The target was a transcriptional regulator from Sutterellaceae, possibly just one domain of it.

Target sequence: MTLDQFLKQVGRGSAKKLAEAVGVPTSNVSMWRSGKQRPPADKCKLIEQATLGAVTRKELRPDIFD

Starting antibody Fv, numbered sequentially along each chain: VH: EVQLVESGGGLVQPGGSLRLSCAASGFTSDDYTMHWVRQAPGKGLEWVGAIDPDTGGTNYADSVKGRFTISADTSKNTAYLQMNSLRAEDTAVYYCARSVTYFGTWQIAYWGQGTLVTVSS VL: DIQMTQSPSSLSASVGDRVTITCRASQVIDHDLAWYQQKPGKAPKLLIYAHSMLFSGVPSRFSGSGSGTDFTLTISSLQPEDFATYYCQQSKSKPLTFGQGTKVEIK

The predicted pose of the binder on its target:
């Protein structure tokens, strides 16, 4: 699923929780979910782990991961 | 792939001691907490406690505080449960488990097979 | 401590039935609710995390919903392999606590 779909399904406060889990400001998560920026490769792995595989690194960066 | 293997269960008399081991493989040191969860025969799940292997920080359920100690040896990828002053009500299958802490809470996703501890005269 | 109360304690159902299990927390736990399935002699398996997120490899007939203190696990069409005991578990605060379990049996 997309990062935006995941965060909407979990509900309010989930973007802040994810930002804390991956060690970035909440604004970075906002840019990633809107598509204004793509997460770096190391953050893709952390997002995949923090979402227990619901948001995969391939979903986040198909140009890097297969 | 994460694998968790418990060992050290067995029969022990009341007042006795026993040490359980949990060997883990396929995890990274920067994104997990190790848990012990027990289940008495025919009963539900009870969280026993946890250790963050990076900081050594521990947490325990009230039912075991002062009697049980959780430790970890990161060089061996192994967590331990030292159980002292054992009572009949400690009889259970003991599971070790791993959680991810990156979402700001513990999400226990991986469980070992369990090891049976029987406290009986 | 946050107490978790499941309802019902047991139920009987037929293959194809829609099954609903509820879990109530004694305090607000936001999203910090998981559901586990356990078969006899086996370790629990994670089904649902963050109250509504399906864990990888879990069939889509399982779903979670709820908010605050009241949560629901739904099995949309019960299958033979779904006869098991189900537990909710909160991770909002320590100690972590489980519901007492709900046994789903064949009718």
């Amino acid at each position: 699923m997309t990062l935006d779909q995941f965060l909407k399904q979990v509900g309010r406060g989930s973007a802040k929780k994810l930002a804390e889990a991956v060690g970035v400001p909440t604004s970075n998560v906002s840019m990633w979910r809107s598509g204004k920026q793509r997460p770096p490769a190391d953050k893709c792995k952390l997002i995949e782990q923090a979402t227990l595989g619901a948001v995969t690194r391939k979903e986040l960066r198909p140009d890097i991961f297969d | 792939e994460v694998q968790l293997v418990e060992s050290g269960g067995g029969l022990v008399q009341p007042g006795g001691s026993l040490r359980l081991s949990c060997a883990a493989s396929g995890f990274t040191s920067d994104d997990y907490t190790m848990h012990w969860v027990r289940q008495a025969p025919g009963k539900g799940l009870e969280w026993v406690g946890a250790i963050d292997p990076d900081t050594g920080g521990t947490n325990y359920a009230d039912s075991v505080k002062g009697r049980f100690t959780i430790s970890a040896d990161t060089s061996k990828n192994t967590a331990y449960l030292q159980m002292n002053s054992l009572r009949a009500e400690d009889t259970a299958v003991y599971y070790c488990a791993r959680s991810v802490t990156y979402f700001g809470t513990w999400q226990i996703a991986y469980w070992g097979q369990g090891t049976l501890v029987t406290v009986s005269s | 401590d946050i107490q978790m109360t499941q309802s019902p304690s047991s139920l009987s159902a037929s293959v194809g039935d829609r099954v609903t299990i509820t879990c109530r927390a004694s305090q607000v736990i936001d999203h910090d609710l998981a559901w586990y399935q356990q078969k006899p002699g086996k370790a629990p398996k994670l089904l649902i995390y963050a109250h509504s997120m399906l864990f990888s490899g879990v069939p889509s007939r399982f779903s979670g919903s709820g908010s605050g203190t009241d949560f629901t696990l739904t099995i949309s069409s019960l299958q033979p392999e779904d006869f098991a005991t189900y537990y909710c578990q909160q991770s909002k605060s320590k100690p972590l606590t489980f519901g007492q379990g709900t046994k789903v049996e064949i009718k």

All structures and binding changes described here were computed, and none was measured in the lab.

The first mutant, heavy-chain Tyr102Glu + Phe103Ile + Thr105Tyr, was predicted to bind about as tightly as the starting design, which remained the reference. The pose shifted: position 102 left target Ala50, and position 103 left target Phe6, Val10, Ser14 and Lys17. Tyr105 picked up the last three of these, so one aromatic ring may have stood in for another.

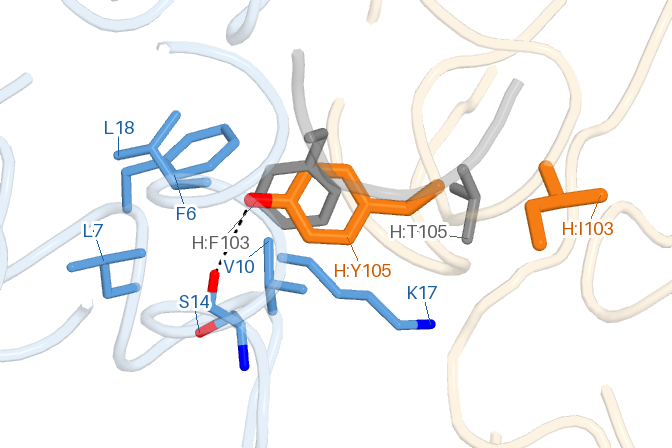
Heavy-chain Phe103Ile + Thr105Tyr near target Val10, Ser14 and Lys17, with the old binder laid onto the new pose (old side chains gray, new ones orange, target residues blue). Throughout, dashed lines are the polar contacts of just the one model drawn; a bond that most other predictions lack is treated as absent in the text.

Light-chain Tyr49Ala + Ala50Gly lowered predicted affinity, and the mutant could not be placed reliably. Light-chain Tyr49, a framework residue, had rested against target Phe6, Thr51 and Leu52 and hydrogen-bonded to the Thr51 backbone, while its neighbor had touched target Val10. Shrinking both probably left this largely hydrophobic patch poorly covered.

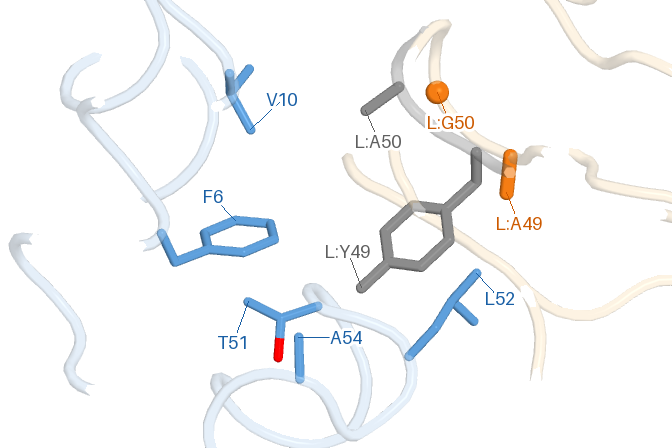
Light-chain Tyr49Ala + Ala50Gly beside target Phe6, Val10, Thr51 and Leu52.

A large predicted loss came with heavy-chain Val100Thr + light-chain Ser52Gly + Phe55Glu, and the binding mode became uncertain. Val100 and Phe55 had both leaned on target Leu52, whose hydrocarbon side chain offers nothing to a hydroxyl or carboxylate. Ser52 had hydrogen-bonded to target Gln9, and glycine may have loosened its loop.

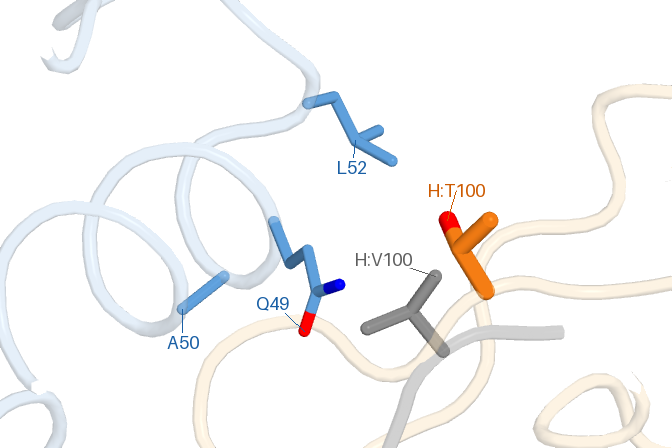
Heavy-chain Val100Thr near target Gln49, Ala50 and Leu52.

Heavy-chain Tyr102Lys + Phe103Leu was predicted to bind more tightly and became the reference. In a shifted pose, Lys102 made no lasting contact, and Leu103 traded the phenylalanine's patch for target Ala21. Heavy-chain Trp106 now reached target Lys17, and light-chain His51 settled against target Val10. Removing the rings may have let these neighbors fit better.

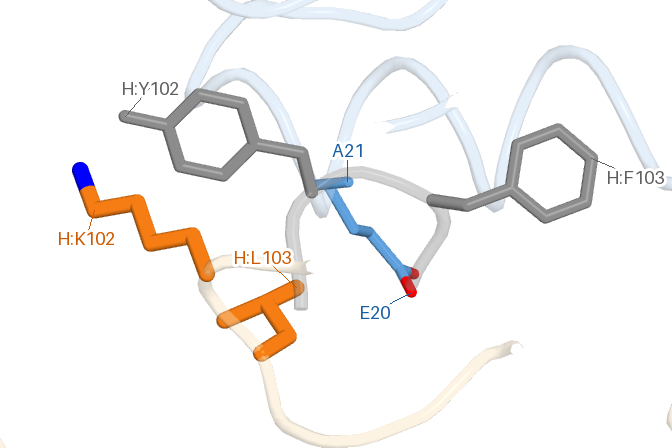
Heavy-chain Tyr102Lys + Phe103Leu near target Glu20 and Ala21, with the old binder laid onto the new pose.

Light-chain Tyr49Val + Phe55Arg was predicted to diminish binding sharply and gave no trustworthy pose. Both original rings had lain against target Leu52. Valine is hydrophobic but probably too short to span target Phe6, Thr51 and Leu52 as tyrosine had, and arginine brought charge to a nonpolar contact.

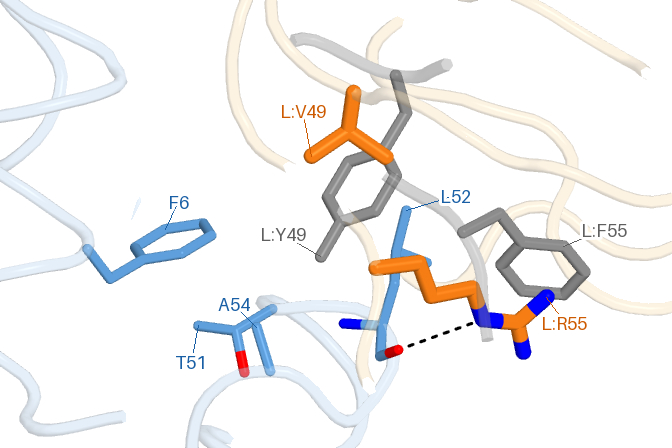
Light-chain Tyr49Val + Phe55Arg beside target Phe6, Thr51 and Leu52.

Light-chain His31Asn + Met53Ile produced a predicted gain and was carried forward. Asn31 kept the histidine's hydrogen bonds to the backbone of target Val10 and Arg12 but no longer touched Gly11. Ile53 let go of target Met1 while holding Phe6, Gln9 and Val10, and light-chain His51 gained a hydrogen bond to the target Gln9 backbone. More compact side chains may have seated these loops better.

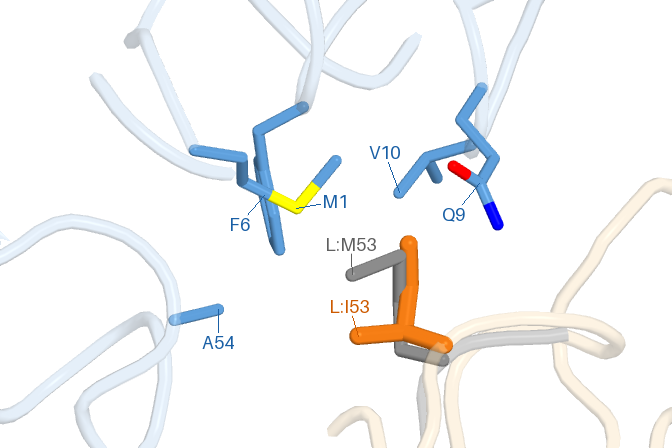
Light-chain Met53Ile among target Met1, Phe6, Gln9 and Val10.

With heavy-chain Ser29Asp + Gly104Leu, predicted affinity was much lower. Position 29 only grazed target Gln49, before and after. Leu104 reached target Val10 and Leu52, which glycine had not, but the pose moved. Heavy-chain Trp106 lost target Phe6 and Lys17 to Leu103, and light-chain Asn31 lost its hydrogen bond to the target Val10 backbone. The new contacts apparently cost better ones.

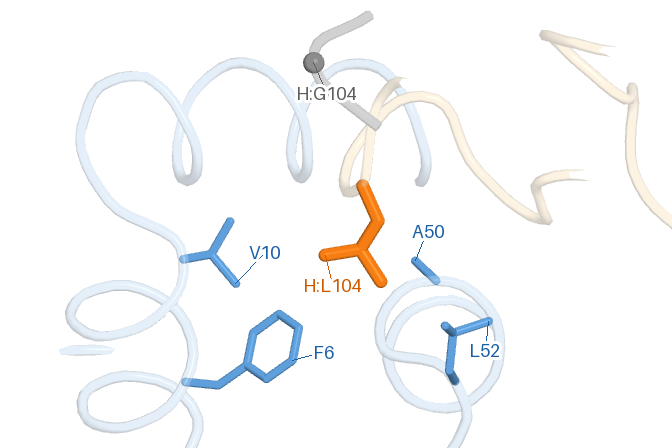
Heavy-chain Gly104Leu near target Val10 and Leu52, with the old binder laid onto the new pose.

Heavy-chain Leu103Met + Trp106Tyr + light-chain Lys92Tyr was predicted to bind more weakly. Leu103 had no stable contact in the current reference, whereas Met103 reached target Phe6, Ala21 and Ala50. However, Tyr106 did not keep the tryptophan's hold on target Phe6 and Lys17, and light-chain Asn31 lost its hydrogen bond to the target Arg12 backbone. Position 92 stayed out of contact. Those losses seem to have outweighed the methionine's reach.

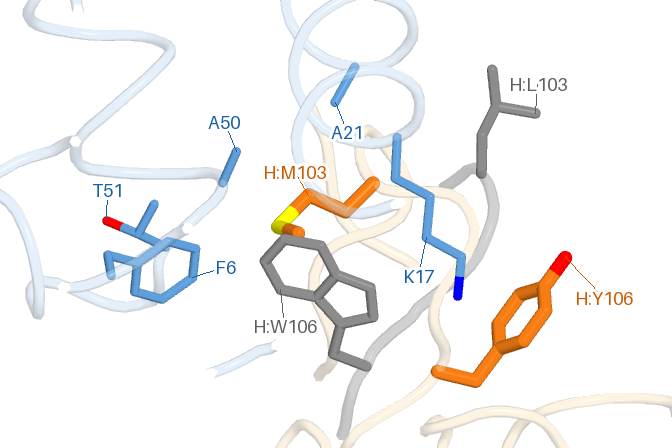
Heavy-chain Leu103Met + Trp106Tyr near target Phe6, Lys17 and Ala21, with the old binder laid onto the new pose.

The pair heavy-chain Leu103Lys + light-chain Tyr49Asn was predicted to be very harmful, leaving the pose unresolved. Leu103 had little contact to lose, so suspicion fell mainly on Asn49, which could offer hydrogen bonds but no broad face for target Phe6 and Leu52.

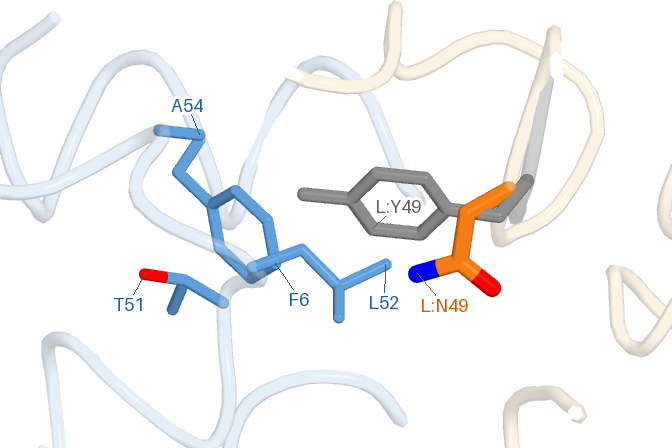
Light-chain Tyr49Asn beside target Phe6, Thr51 and Leu52.

Heavy-chain Ser29Met + light-chain Asn31Gln + Tyr49Lys also brought a large predicted loss, with no dependable placement. Ser29 had been peripheral. Glutamine's extra carbon may have spoiled the hydrogen bonds to the target Val10 and Arg12 backbone, while lysine put a charge where a ring had covered target Phe6 and Leu52.

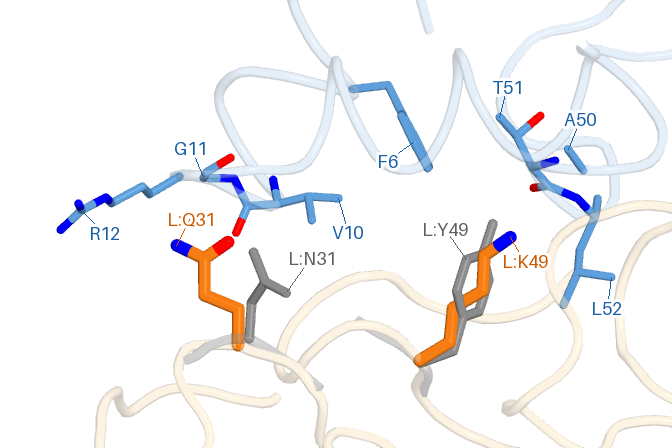
Light-chain Asn31Gln + Tyr49Lys near target Phe6, Val10, Arg12 and Leu52, with the mutant laid onto the reference pose.

Predicted affinity fell steeply for heavy-chain Thr101Ser + Leu103Ile + light-chain His51Tyr, whose pose was unclear. Thr101 had touched target Ala21 and stood to lose a methyl group. Isoleucine at 103 had been tolerated in the first mutant. His51 had hydrogen-bonded to the backbone of target Gln9 and Val10, an arrangement the longer tyrosine probably could not copy.

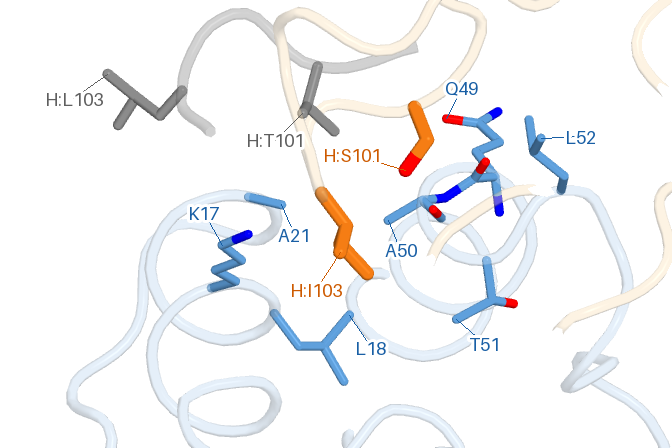
Heavy-chain Thr101Ser + Leu103Ile near target Lys17, Leu18 and Ala21, with the mutant laid onto the reference pose.

Heavy-chain Tyr110Asn + light-chain Ile53Lys + Ser56Thr was predicted to bind far more weakly and could not be positioned with confidence. Tyr110 had made no persistent contact, and Ser56 had only brushed target Leu52. The likeliest cause was Lys53, which put a charge against target Phe6 and Val10, where methionine and isoleucine had both fitted.

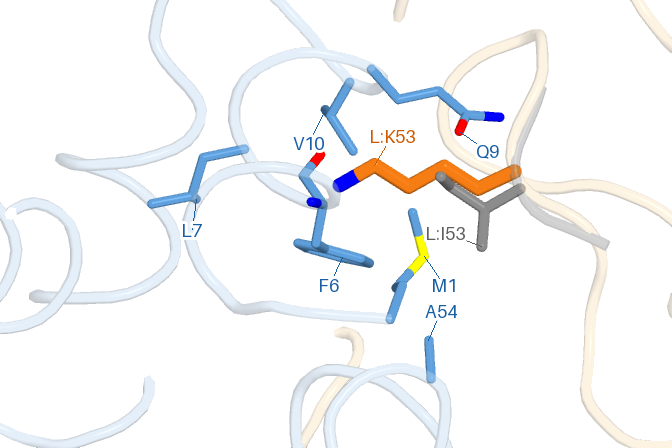
Light-chain Ile53Lys among target Phe6, Gln9 and Val10, with the mutant laid onto the reference pose.

Heavy-chain Gly104Ile + Gln107Val + light-chain Ser52Ala was predicted to diminish binding greatly. Ile104 scarcely reached target Val10, Val107 lost target Leu52, and Ala52 lost the hydrogen bond to target Gln9. Heavy-chain Thr101 and Leu103 found new contacts as the pose shifted, but heavy-chain Trp106 and light-chain Asn31 suffered the same losses as with Leu104. That repetition suggested the loop needed glycine's small size or flexibility.

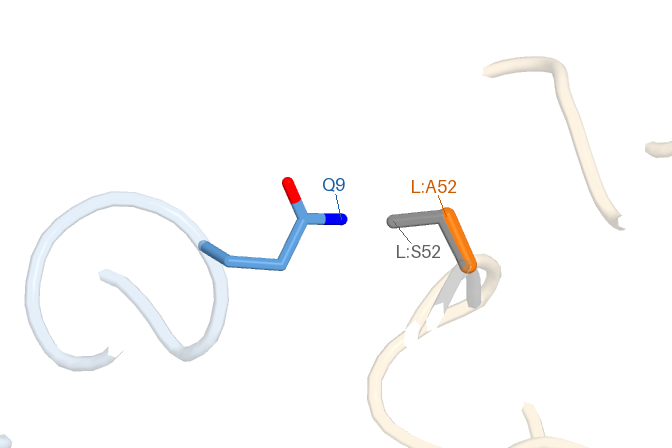
Light-chain Ser52Ala beside target Gln9, with the old binder laid onto the new pose.

Heavy-chain Thr105Ile + Ala109Ser + light-chain Tyr49Phe was predicted to boost binding and became the reference. Ile105 gained contact with target Lys17, plausibly along its hydrocarbon stem, and Ser109 stayed against target Leu52. Phe49 gave up the hydrogen bond to the target Thr51 backbone yet still covered Phe6, Thr51 and Leu52, suggesting that the ring mattered more than the hydroxyl.

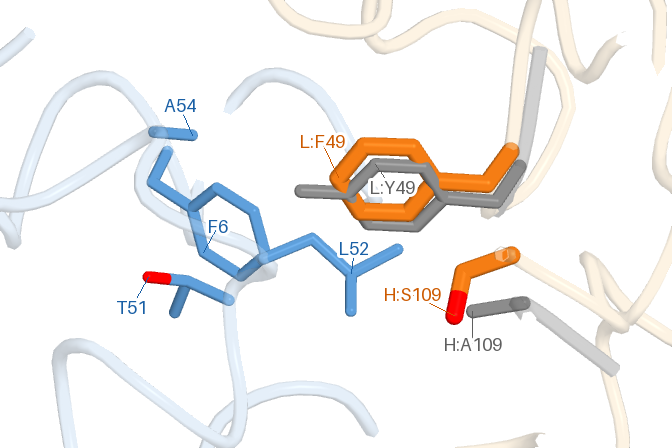
Heavy-chain Ala109Ser + light-chain Tyr49Phe near target Phe6, Thr51 and Leu52.

Predicted affinity was higher for heavy-chain Ser29Asp + Ser109Tyr + light-chain Phe55Tyr, which replaced the reference. Both tyrosines kept contact with target Leu52, the one at 109 presumably offering more surface than serine. Light-chain Asn31 added a hydrogen bond to target Lys17. Asp29 still only skimmed target Gln49, and its presence here pointed to Gly104Leu as the cause of their earlier shared loss.

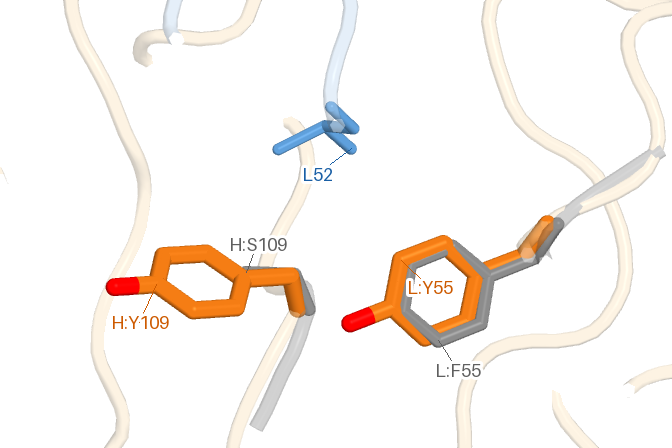
Heavy-chain Ser109Tyr + light-chain Phe55Tyr around target Leu52.

This mutant was the best overall, with a confidently modelled interface and far higher predicted affinity than the start. It carried heavy-chain Ser29Asp + Tyr102Lys + Phe103Leu + Thr105Ile + Ser109Tyr (originally alanine) and light-chain His31Asn + Tyr49Phe + Met53Ile + Phe55Tyr.

Final sequence: VH: EVQLVESGGGLVQPGGSLRLSCAASGFTDDDYTMHWVRQAPGKGLEWVGAIDPDTGGTNYADSVKGRFTISADTSKNTAYLQMNSLRAEDTAVYYCARSVTKLGIWQIYYWGQGTLVTVSS VL: DIQMTQSPSSLSASVGDRVTITCRASQVIDNDLAWYQQKPGKAPKLLIFAHSILYSGVPSRFSGSGSGTDFTLTISSLQPEDFATYYCQQSKSKPLTFGQGTKVEIK

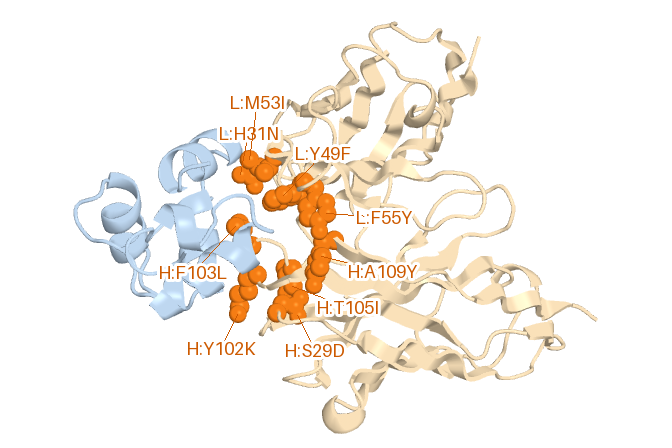
The whole final complex, with the target pale blue, the binder pale orange and side chains that differ from the start as orange spheres.

Because edits always came in groups, preferences at single positions remain inferences. The predictions favored hydrophobic cover for target Phe6, Val10 and Leu52: an aromatic ring at light-chain 49, a nonpolar side chain such as isoleucine at light-chain 53, and light-chain Tyr55 with heavy-chain Val100 and Tyr109 around target Leu52. They also favored compact polar side chains, light-chain Asn31, His51 and Ser52, along the exposed backbone of target Gln9, Val10 and Arg12. Light-chain Asp32, never edited, supplied a salt bridge to target Lys17.

The changes to avoid, going by the predicted losses, were non-aromatic residues at light-chain 49, charges at light-chain 53 or 55, and bulk at heavy-chain 104. Removing heavy-chain Trp106 also looked risky, although it was not among the main final contacts. Added contacts tended to accompany predicted gains only when the light chain kept its hydrogen bonds to the target backbone around Val10.